# Nanobody substitutions against a bacterial glyoxalase-like domain-containing protein

Target, a glyoxalase-like domain-containing protein: MTQVARRMGAVFVDRCSQSWIVRDPDGNFWILPSAADGWRRRQPYDADKSDHLEPVPAHYRTMLGLPF

Starting nanobody, numbered sequentially along the chain: QVQLQESGGGTVQPGGSLKLSCSAAPESGYTVLAMGWFRQAPGQEREFVAGIRGSSGSTYYADSVKGRFTISRDNAMNAVYLQMNSVKAEDTAVYYCAALFYDVEKKGLDDADYWGQGTQVTVSS

Computed backbone of the complex, before any changes:
């Protein structure tokens, strides 16, 4: 079985709002609220209209409670 | 610019407790977006232990430590603590503190991979 490099979700910070932004494996972007169940309460983020995203090192992804 | 300092490591018996501390002393104009603990045993990759995110204090734990370790944060001192209870031999490792800072004046992330020097925890009979 060929191990296809699965597209992992990516983590960003919007430098204007300081919000955490997540790109899911399907390529959709979400604002991740600060609450403990932030993924459940996620809101759509319009990445096409943003140039404020700064990538976050991948090891901080483990602090976000993501299902992927 | 930003320095992380861990303390509290040492030798502890199985079933015992130990508390680790990590302090950050950023210059003014920085906010702490996340702080956390990672650990590395000899010959192993560094692995996530526990983290705390943002001012909300949302906490996250590796499955191997849930129910035994508790992370907490003192926002006034930019410090994070790891209370280790019911420790096991498998918890033996060097524990590293990591932090993500936001530079308010620059309006962006500053050198995102801040790590402490590590503190050794040894669980030994």
């Amino acid at each position: 079985m060929t191990q296809v490099a699965r597209r992992m979700g990516a983590v960003f910070v919007d430098r204007c709002s300081q919000s955490w932004i997540v790109r899911d494996p399907d390529g959709n972007f979400w604002i991740l609220p600060s609450a403990a169940d932030g993924w459940r309460r996620r809101q759509p983020y319009d990445a096409d209209k943003s140039d404020h995203l700064e990538p976050v090192p991948a090891h901080y992804r483990t602090m976000l409670g993501l299902p992927f | 610019q930003v320095q992380l300092q861990e303390s509290g490591g040492g030798t502890v018996q199985p079933g015992g407790s130990l508390k680790l501390s990590c302090s950050a002393a950023p210059e003014s104009g920085y906010t702490v977006l996340a702080m956390g603990w990672f650990r590395q045993a000899p010959g192993q990759e560094r692995e996530f232990v526990a983290g705390i995110r943002g001012s909300s204090g949302s906490t996250y734990y590796a499955d191997s430590v849930k129910g035994r370790f508790t992370i907490s944060r003192d926002n006034a001192m930019n410090a994070v603590y790891l209370q280790m209870n019911s420790v096991k031999a498998e918890d033996t490792a060097v524990y590293y503190c990591a932090a993500l800072f936001y530079d308010v004046e620059k309006k962006g992330l500053d050198d995102a991979d801040y790590w402490g020097q590590g503190t050794q925890v040894t669980v030994s009979s």

All structures and binding outcomes here were predicted from models of the interface, and none was measured.

## CDR3 and the target surface around Arg15, Trp20 and Pro57

With Gly108His, the binder was predicted to perform like the parent sequence, at this point the starting design. The CDR3 glycine had only grazed target Arg15 and Glu54, whereas histidine rested against Arg15 and hydrogen-bonded to Glu54. These added contacts brought no evident benefit, and glycine was retained.

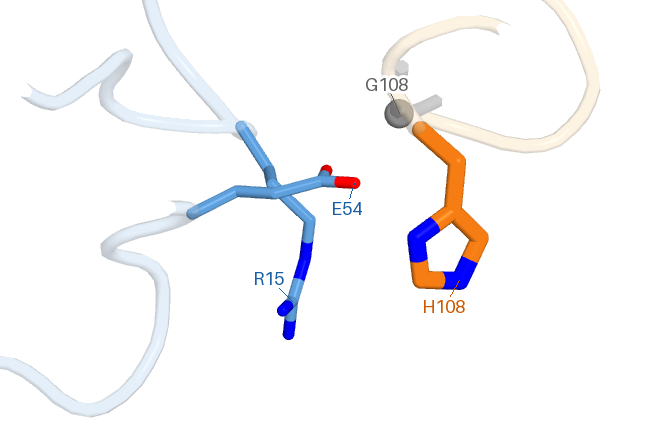
Gly108His beside target Arg15 and Glu54, with the old side chain in gray, the new one in orange and target residues in blue. In every panel, a dashed line is a polar contact in that particular model; the text goes by what most predictions agree on, which may be fewer bonds.

The Ala112Pro mutant showed a gain in predicted affinity and became the parent sequence. Like alanine, proline lay against target Pro57, and its backbone also formed a hydrogen bond with target Tyr60. Next door, binder Asp113 lost its hydrogen bond to target His59. Proline restricts backbone motion, so it may have steadied this stretch of CDR3 in a shape that suited the target.

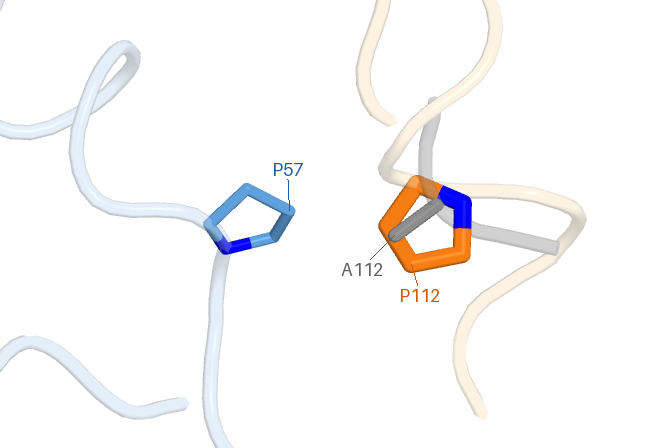
Ala112Pro next to target Pro57.

For Tyr102Ile, computed affinity was severely compromised, and tyrosine was kept. The tyrosine had contacted target Arg15 and Gln18 and hydrogen-bonded to the Arg15 backbone, while isoleucine only touched Arg15. Binder Leu109 also lost contact with target Val56 and its backbone bond to Glu54. New contacts from binder Thr31 and Asp113 evidently did not compensate. A short, branched side chain probably could not cover the surface that the ring had spanned.

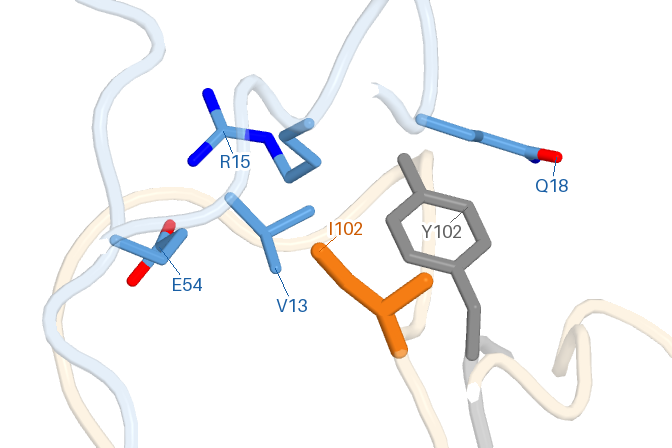
Tyr102Ile among target Val13, Arg15, Gln18 and Glu54.

The mutant combining Gly108Val and Asp113Tyr seemed, in the models, to bind far less strongly than the parent sequence and was dropped. Gly108 had brushed target Glu54, and Asp113 had lain against target Pro57. The mutant could not be placed reliably on the target. Both substitutions added bulk to CDR3, but neither could be singled out as the cause.

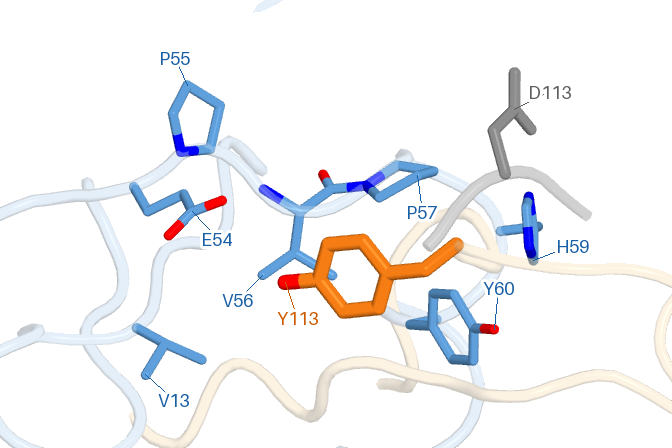
Asp113Tyr, with the mutant laid onto the parent pose, near target Val56, Pro57, His59 and Tyr60.

Leu100Ala appeared to leave predicted affinity far lower. In the parent sequence, this CDR3 leucine nestled against target Trp20, Val56 and Tyr60, a largely hydrophobic patch. The mutant gave no dependable binding geometry, but trimming the side chain to a methyl group plausibly left that patch unfilled. Leucine stayed.

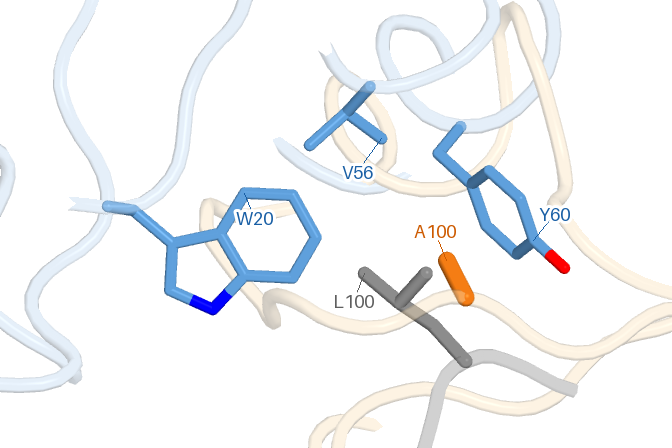
Leu100Ala laid onto the parent pose, with target Trp20, Val56 and Tyr60.

With Leu100Phe, the binder was predicted to fall far short of the parent sequence, which again stood. Its placement was too uncertain to show what became of leucine's contacts with target Trp20, Val56 and Tyr60. Taken with the alanine result, this suggested that size and shape mattered here, with a rigid ring perhaps too bulky to fit.

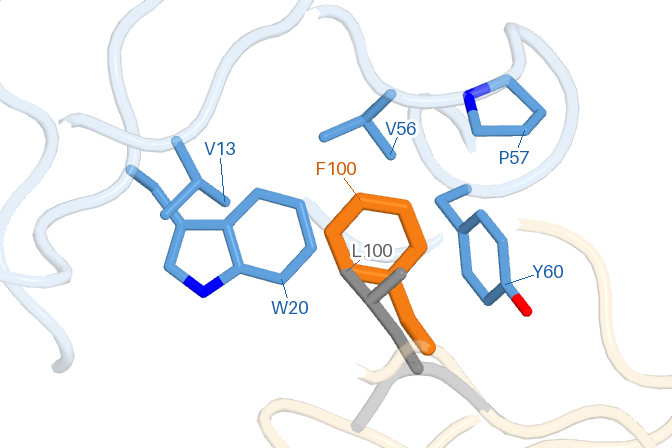
Leu100Phe superimposed on the parent pose, among target Val13, Trp20, Val56, Pro57 and Tyr60.

## CDR2 at the target loop around Ala36

The Ser58Leu mutant showed essentially no change in predicted affinity and was not adopted. Serine had touched target Ala36 and hydrogen-bonded to its backbone. Leucine gave up that bond and leaned on target Ala35 and Ala36, while binder Ser56 lost its bond to the backbone of target Ser34. The extra nonpolar contact may have roughly offset the polar losses.

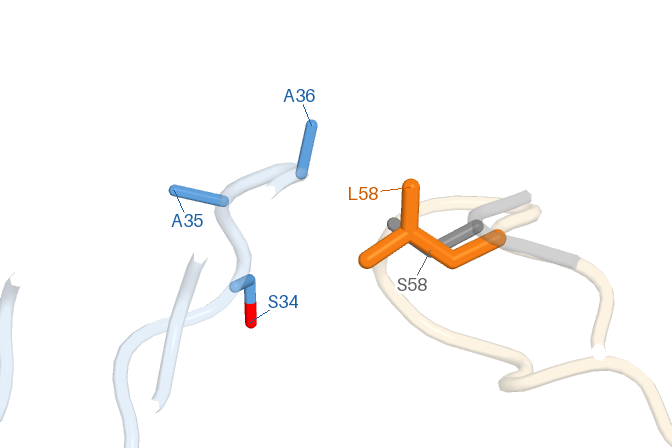
Ser58Leu alongside target Ser34, Ala35 and Ala36.

## CDR3 and CDR1 around target Trp20

For Leu100Met, modeled affinity was reduced, so leucine remained. Methionine reached the same target residues, Trp20, Val56 and Tyr60, and made a backbone hydrogen bond to that tyrosine. Elsewhere binder Arg53 gained a bond to the target backbone, but binder Leu33, Phe38 and Arg53 lost their packing with target Trp20, Met63 and Leu64, respectively. The longer, flexible side chain seemed to fit at some cost to the surrounding interface.

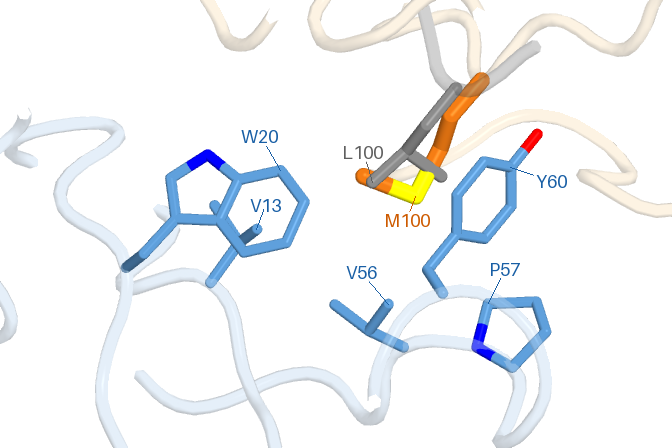
Leu100Met among target Val13, Trp20, Val56, Pro57 and Tyr60.

The Leu33Val mutant was predicted to bind less strongly than the parent sequence and was set aside. This CDR1 leucine had bridged target Val13 and Trp20, but valine, one carbon shorter, reached only Trp20. Hydrogen bonds to the target from binder Ser56, Ser58 and Leu109 also disappeared, suggesting that the effect spread beyond CDR1.

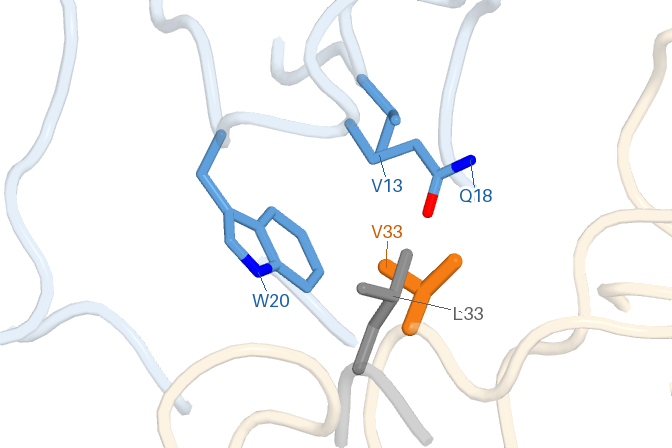
Leu33Val with target Val13, Gln18 and Trp20.

## CDR2 between target Asp37 and Leu64

Together, Ser58Glu and Tyr60Phe appeared to leave predicted affinity higher, and both joined Ala112Pro in the parent sequence. Glu58 still touched target Ala36, but hydrogen-bonded to the backbone of target Asp37 instead of Ala36, despite the nearby negative charge of that aspartate. Binder Phe60 kept the ring's contacts with target Met63, Leu64 and Gly65 while giving up the hydroxyl's bond to the Ala36 backbone. Binder Ser56 also lost its bond to target Ser34. Glutamate's reach or a less polar ring on a hydrophobic surface could have helped, but neither substitution was tested alone.

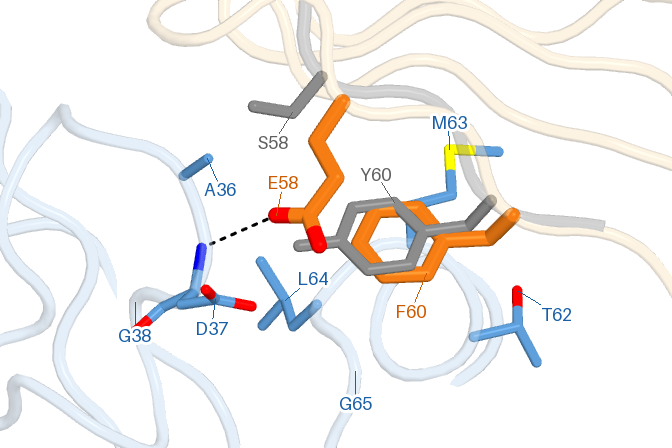
Ser58Glu and Tyr60Phe with target Ala36, Asp37, Met63, Leu64 and Gly65.

## CDR3 and CDR1 against target Trp20, Val56 and Tyr60

For Leu100Tyr with Leu109Asn, predicted affinity was heavily compromised, and the pair was discarded. Tyr100 kept leucine's target partners and added Val13, but lacked the parent's backbone hydrogen bond to target Tyr60, from which binder Ala34 and Ala98 also came away. Leu109 had covered target Val13, Glu54 and Val56, with a backbone bond to Glu54, whereas the polar asparagine made no lasting contact. Crowding at position 100 and lost hydrophobic contact at 109 may both have contributed.

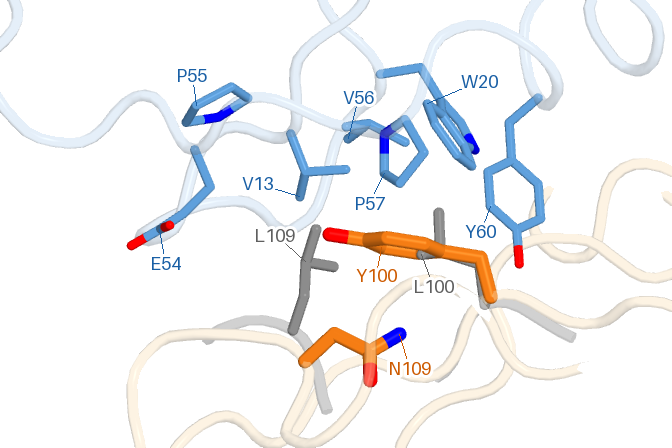
Leu100Tyr and Leu109Asn among target Val13, Trp20, Glu54, Val56 and Tyr60.

With Ala34Leu, the binder was predicted to underperform the parent sequence, so alanine was kept. The CDR1 alanine had sat against target Trp20 and Tyr60, and leucine additionally reached Met63. However, binder Thr31 lost its hydrogen bond to target Gln18, and binder Leu100 lost its backbone bond to target Tyr60. The larger side chain may have nudged neighboring loops out of position.

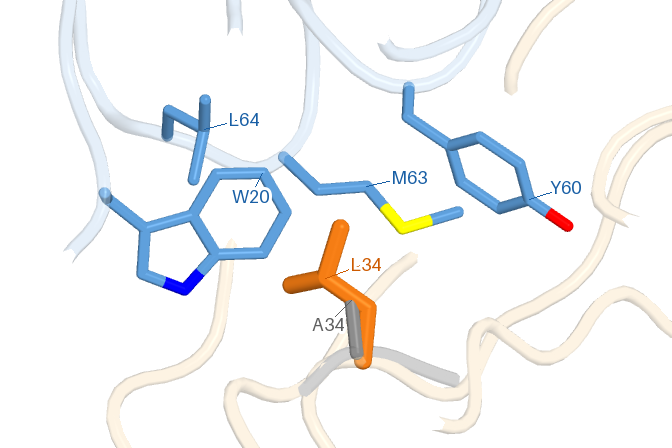
Ala34Leu beside target Trp20, Tyr60, Met63 and Leu64.

The mutant carrying Ala34Val and Leu100Tyr showed a large loss in computed affinity and was not taken forward. Both original residues had contacted target Trp20 and Tyr60, and no trustworthy arrangement of the complex emerged once they were replaced. Enlarging two side chains that faced the same patch may have overfilled it, although their effects could not be separated.

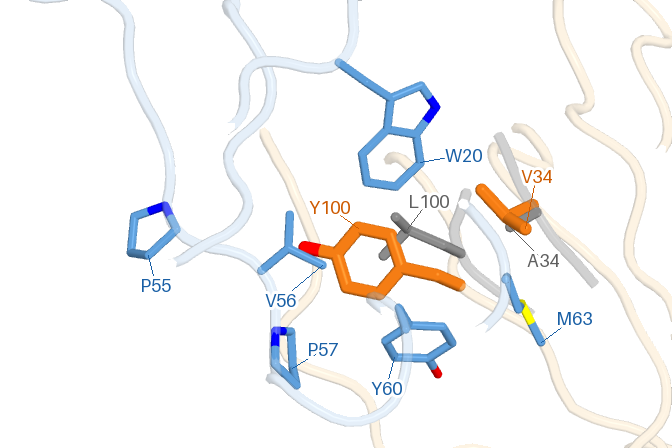
Ala34Val and Leu100Tyr with target Trp20, Val56, Tyr60 and Met63.

For Leu100Phe with Leu109Met, predicted affinity was sharply reduced, and both leucines stayed. They had shared target Val56, with Leu100 extending to target Trp20 and Tyr60 and Leu109 to Val13 and Glu54. The mutant's contacts could not be modeled with confidence. Leu100Phe alone had already caused a large predicted loss, so this result said little about methionine at 109.

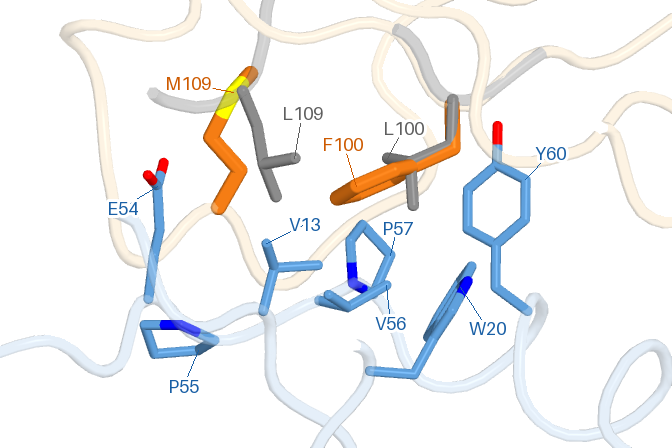
Leu100Phe and Leu109Met laid onto the parent pose, near target Val13, Trp20, Glu54, Val56 and Tyr60.

## CDR2 beside target Ser34 and Ala35

The Ser56Val mutant seemed, by prediction, to bind about as strongly as the parent sequence. Valine touched target Ala35 just as serine had, and binder Arg53 picked up a contact with target Trp20. A nonpolar side chain apparently had little to gain at this CDR2 position, and serine was retained.

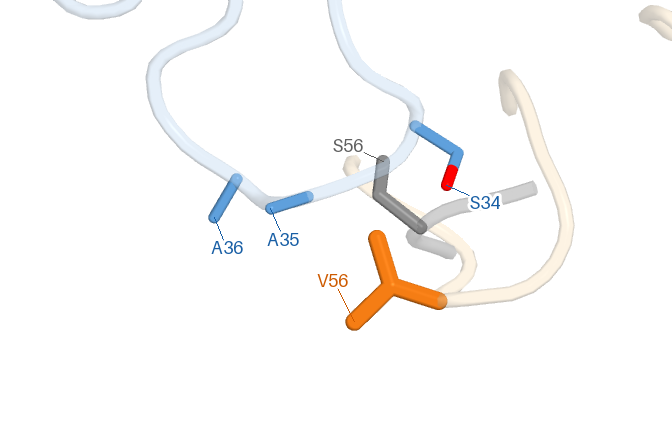
Ser56Val next to target Ser34, Ala35 and Ala36.

Ser56Thr appeared to leave modeled affinity about where it was. Threonine extended the contact from target Ala35 to Ser34 as well, while binder Glu58 lost its hydrogen bond to the backbone of target Asp37. The position seemed to tolerate small side chains with or without a hydroxyl. The parent sequence was unchanged.

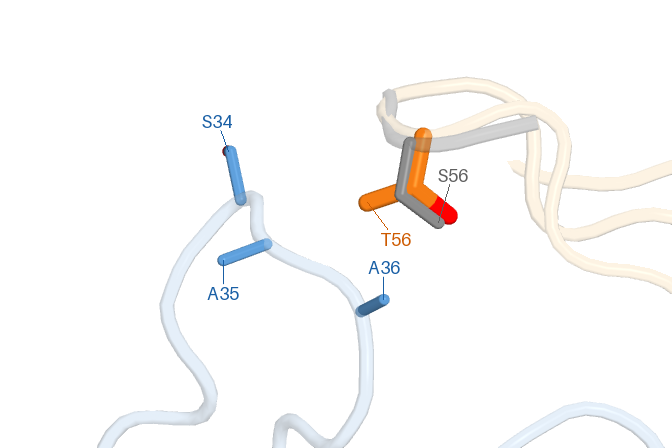
Ser56Thr next to target Ser34, Ala35 and Ala36.

## CDR3 and CDR1 around target Val13 and Trp20

With Tyr102Phe, the binder was predicted to outperform the parent sequence, and the substitution was carried forward. Phenylalanine stayed against target Arg15 and Gln18 and added Val13. Tyrosine's hydrogen bond to the Arg15 backbone was lost, as was the backbone bond between binder Leu100 and target Tyr60. Set beside Tyr102Ile, this suggested that the aromatic ring was the valuable part, and that it settled better toward Val13 without the hydroxyl.

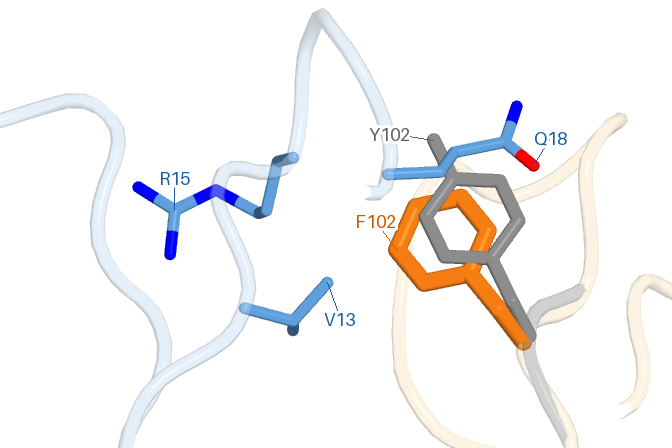
Tyr102Phe with target Val13, Arg15 and Gln18.

Leu33Val, made in this updated parent sequence, showed a large loss in predicted affinity and was rejected. Valine preserved the packing and backbone hydrogen bond with target Trp20 but again failed to reach Val13. Binder Arg53 lost bonds to the backbone of target Leu32 and Ala35, and binder Ser56 came away from target Ala36. The loss of Val13 in both backgrounds pointed to a need for leucine's length.

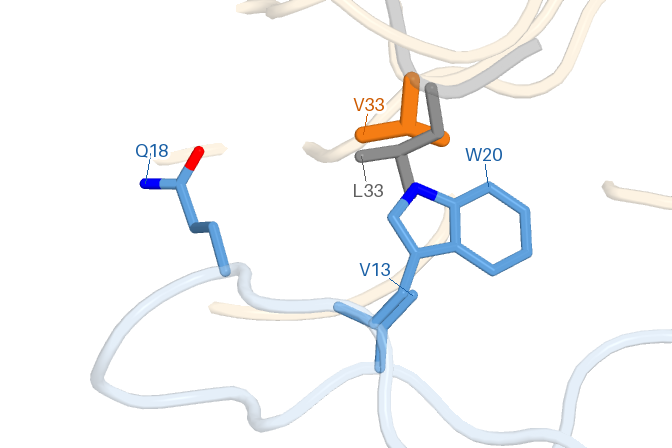
Leu33Val near target Val13, Gln18 and Trp20.

For Leu100Phe, retested in the same parent sequence, computed affinity was again severely compromised. Leucine had still been seated against target Trp20, Val56 and Tyr60, and the mutant yielded no reliable complex. The substitutions adopted in the meantime had apparently made no room for a ring, and leucine was kept.

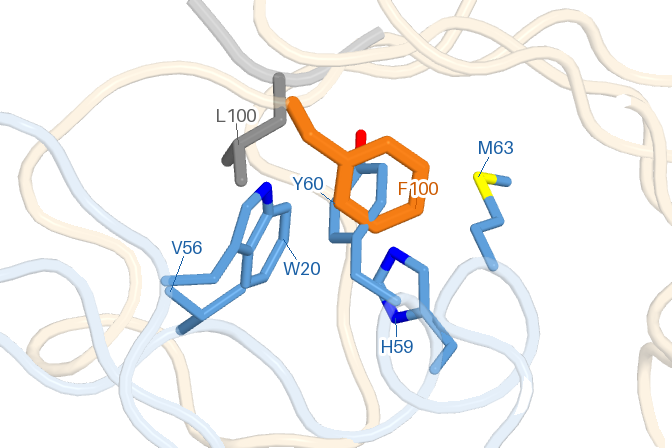
Leu100Phe overlaid on the parent pose, with target Trp20, Val56, His59, Tyr60 and Met63.

## The whole interface

The best design carried Ser58Glu, Tyr60Phe, Tyr102Phe and Ala112Pro. It was predicted to bind far better than the starting nanobody, with moderate confidence in the modeled interface.

Its sequence: QVQLQESGGGTVQPGGSLKLSCSAAPESGYTVLAMGWFRQAPGQEREFVAGIRGSSGETFYADSVKGRFTISRDNAMNAVYLQMNSVKAEDTAVYYCAALFFDVEKKGLDDPDYWGQGTQVTVSS

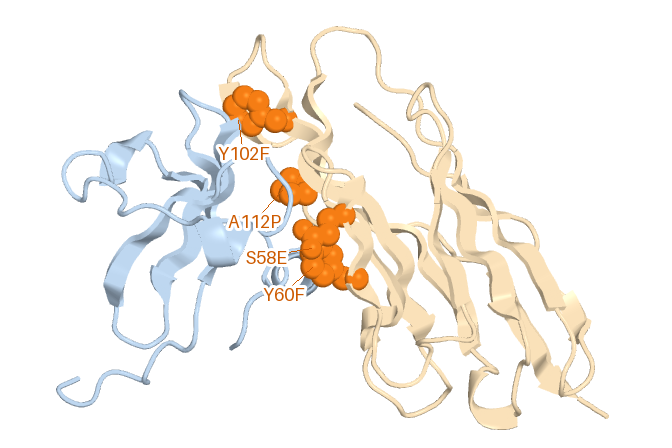
The whole complex, with the target in pale blue, the binder in pale orange and side chains that differ from the start as orange spheres.

The predictions favored a binder with closely fitted hydrophobic side chains against target Val13, Trp20, Val56 and Tyr60. Binder position 100 did best as leucine, ahead of smaller, longer and aromatic replacements. Position 33 favored leucine over valine, and position 34 alanine over leucine. Binder Leu109 lay on the same surface, although it was only ever changed together with Leu100. Nearby, the models preferred phenylalanine at 102, against target Val13, Arg15 and Gln18, and proline at 112, against target Pro57.

In CDR2, the predictions favored Glu58 and Phe60 as a pair, with the glutamate reaching the target backbone at Asp37 and the ring covering target Met63 and Leu64. Binder Arg53 and the framework aromatics Phe38, Phe48 and Trp115 also made contacts but were never varied. Valine or threonine at binder position 56 and histidine at 108 were tolerated without benefit. The changes to avoid, on these predictions, were replacing Leu100, shortening Leu33, enlarging Ala34, removing the ring at 102 and combining Gly108Val with Asp113Tyr.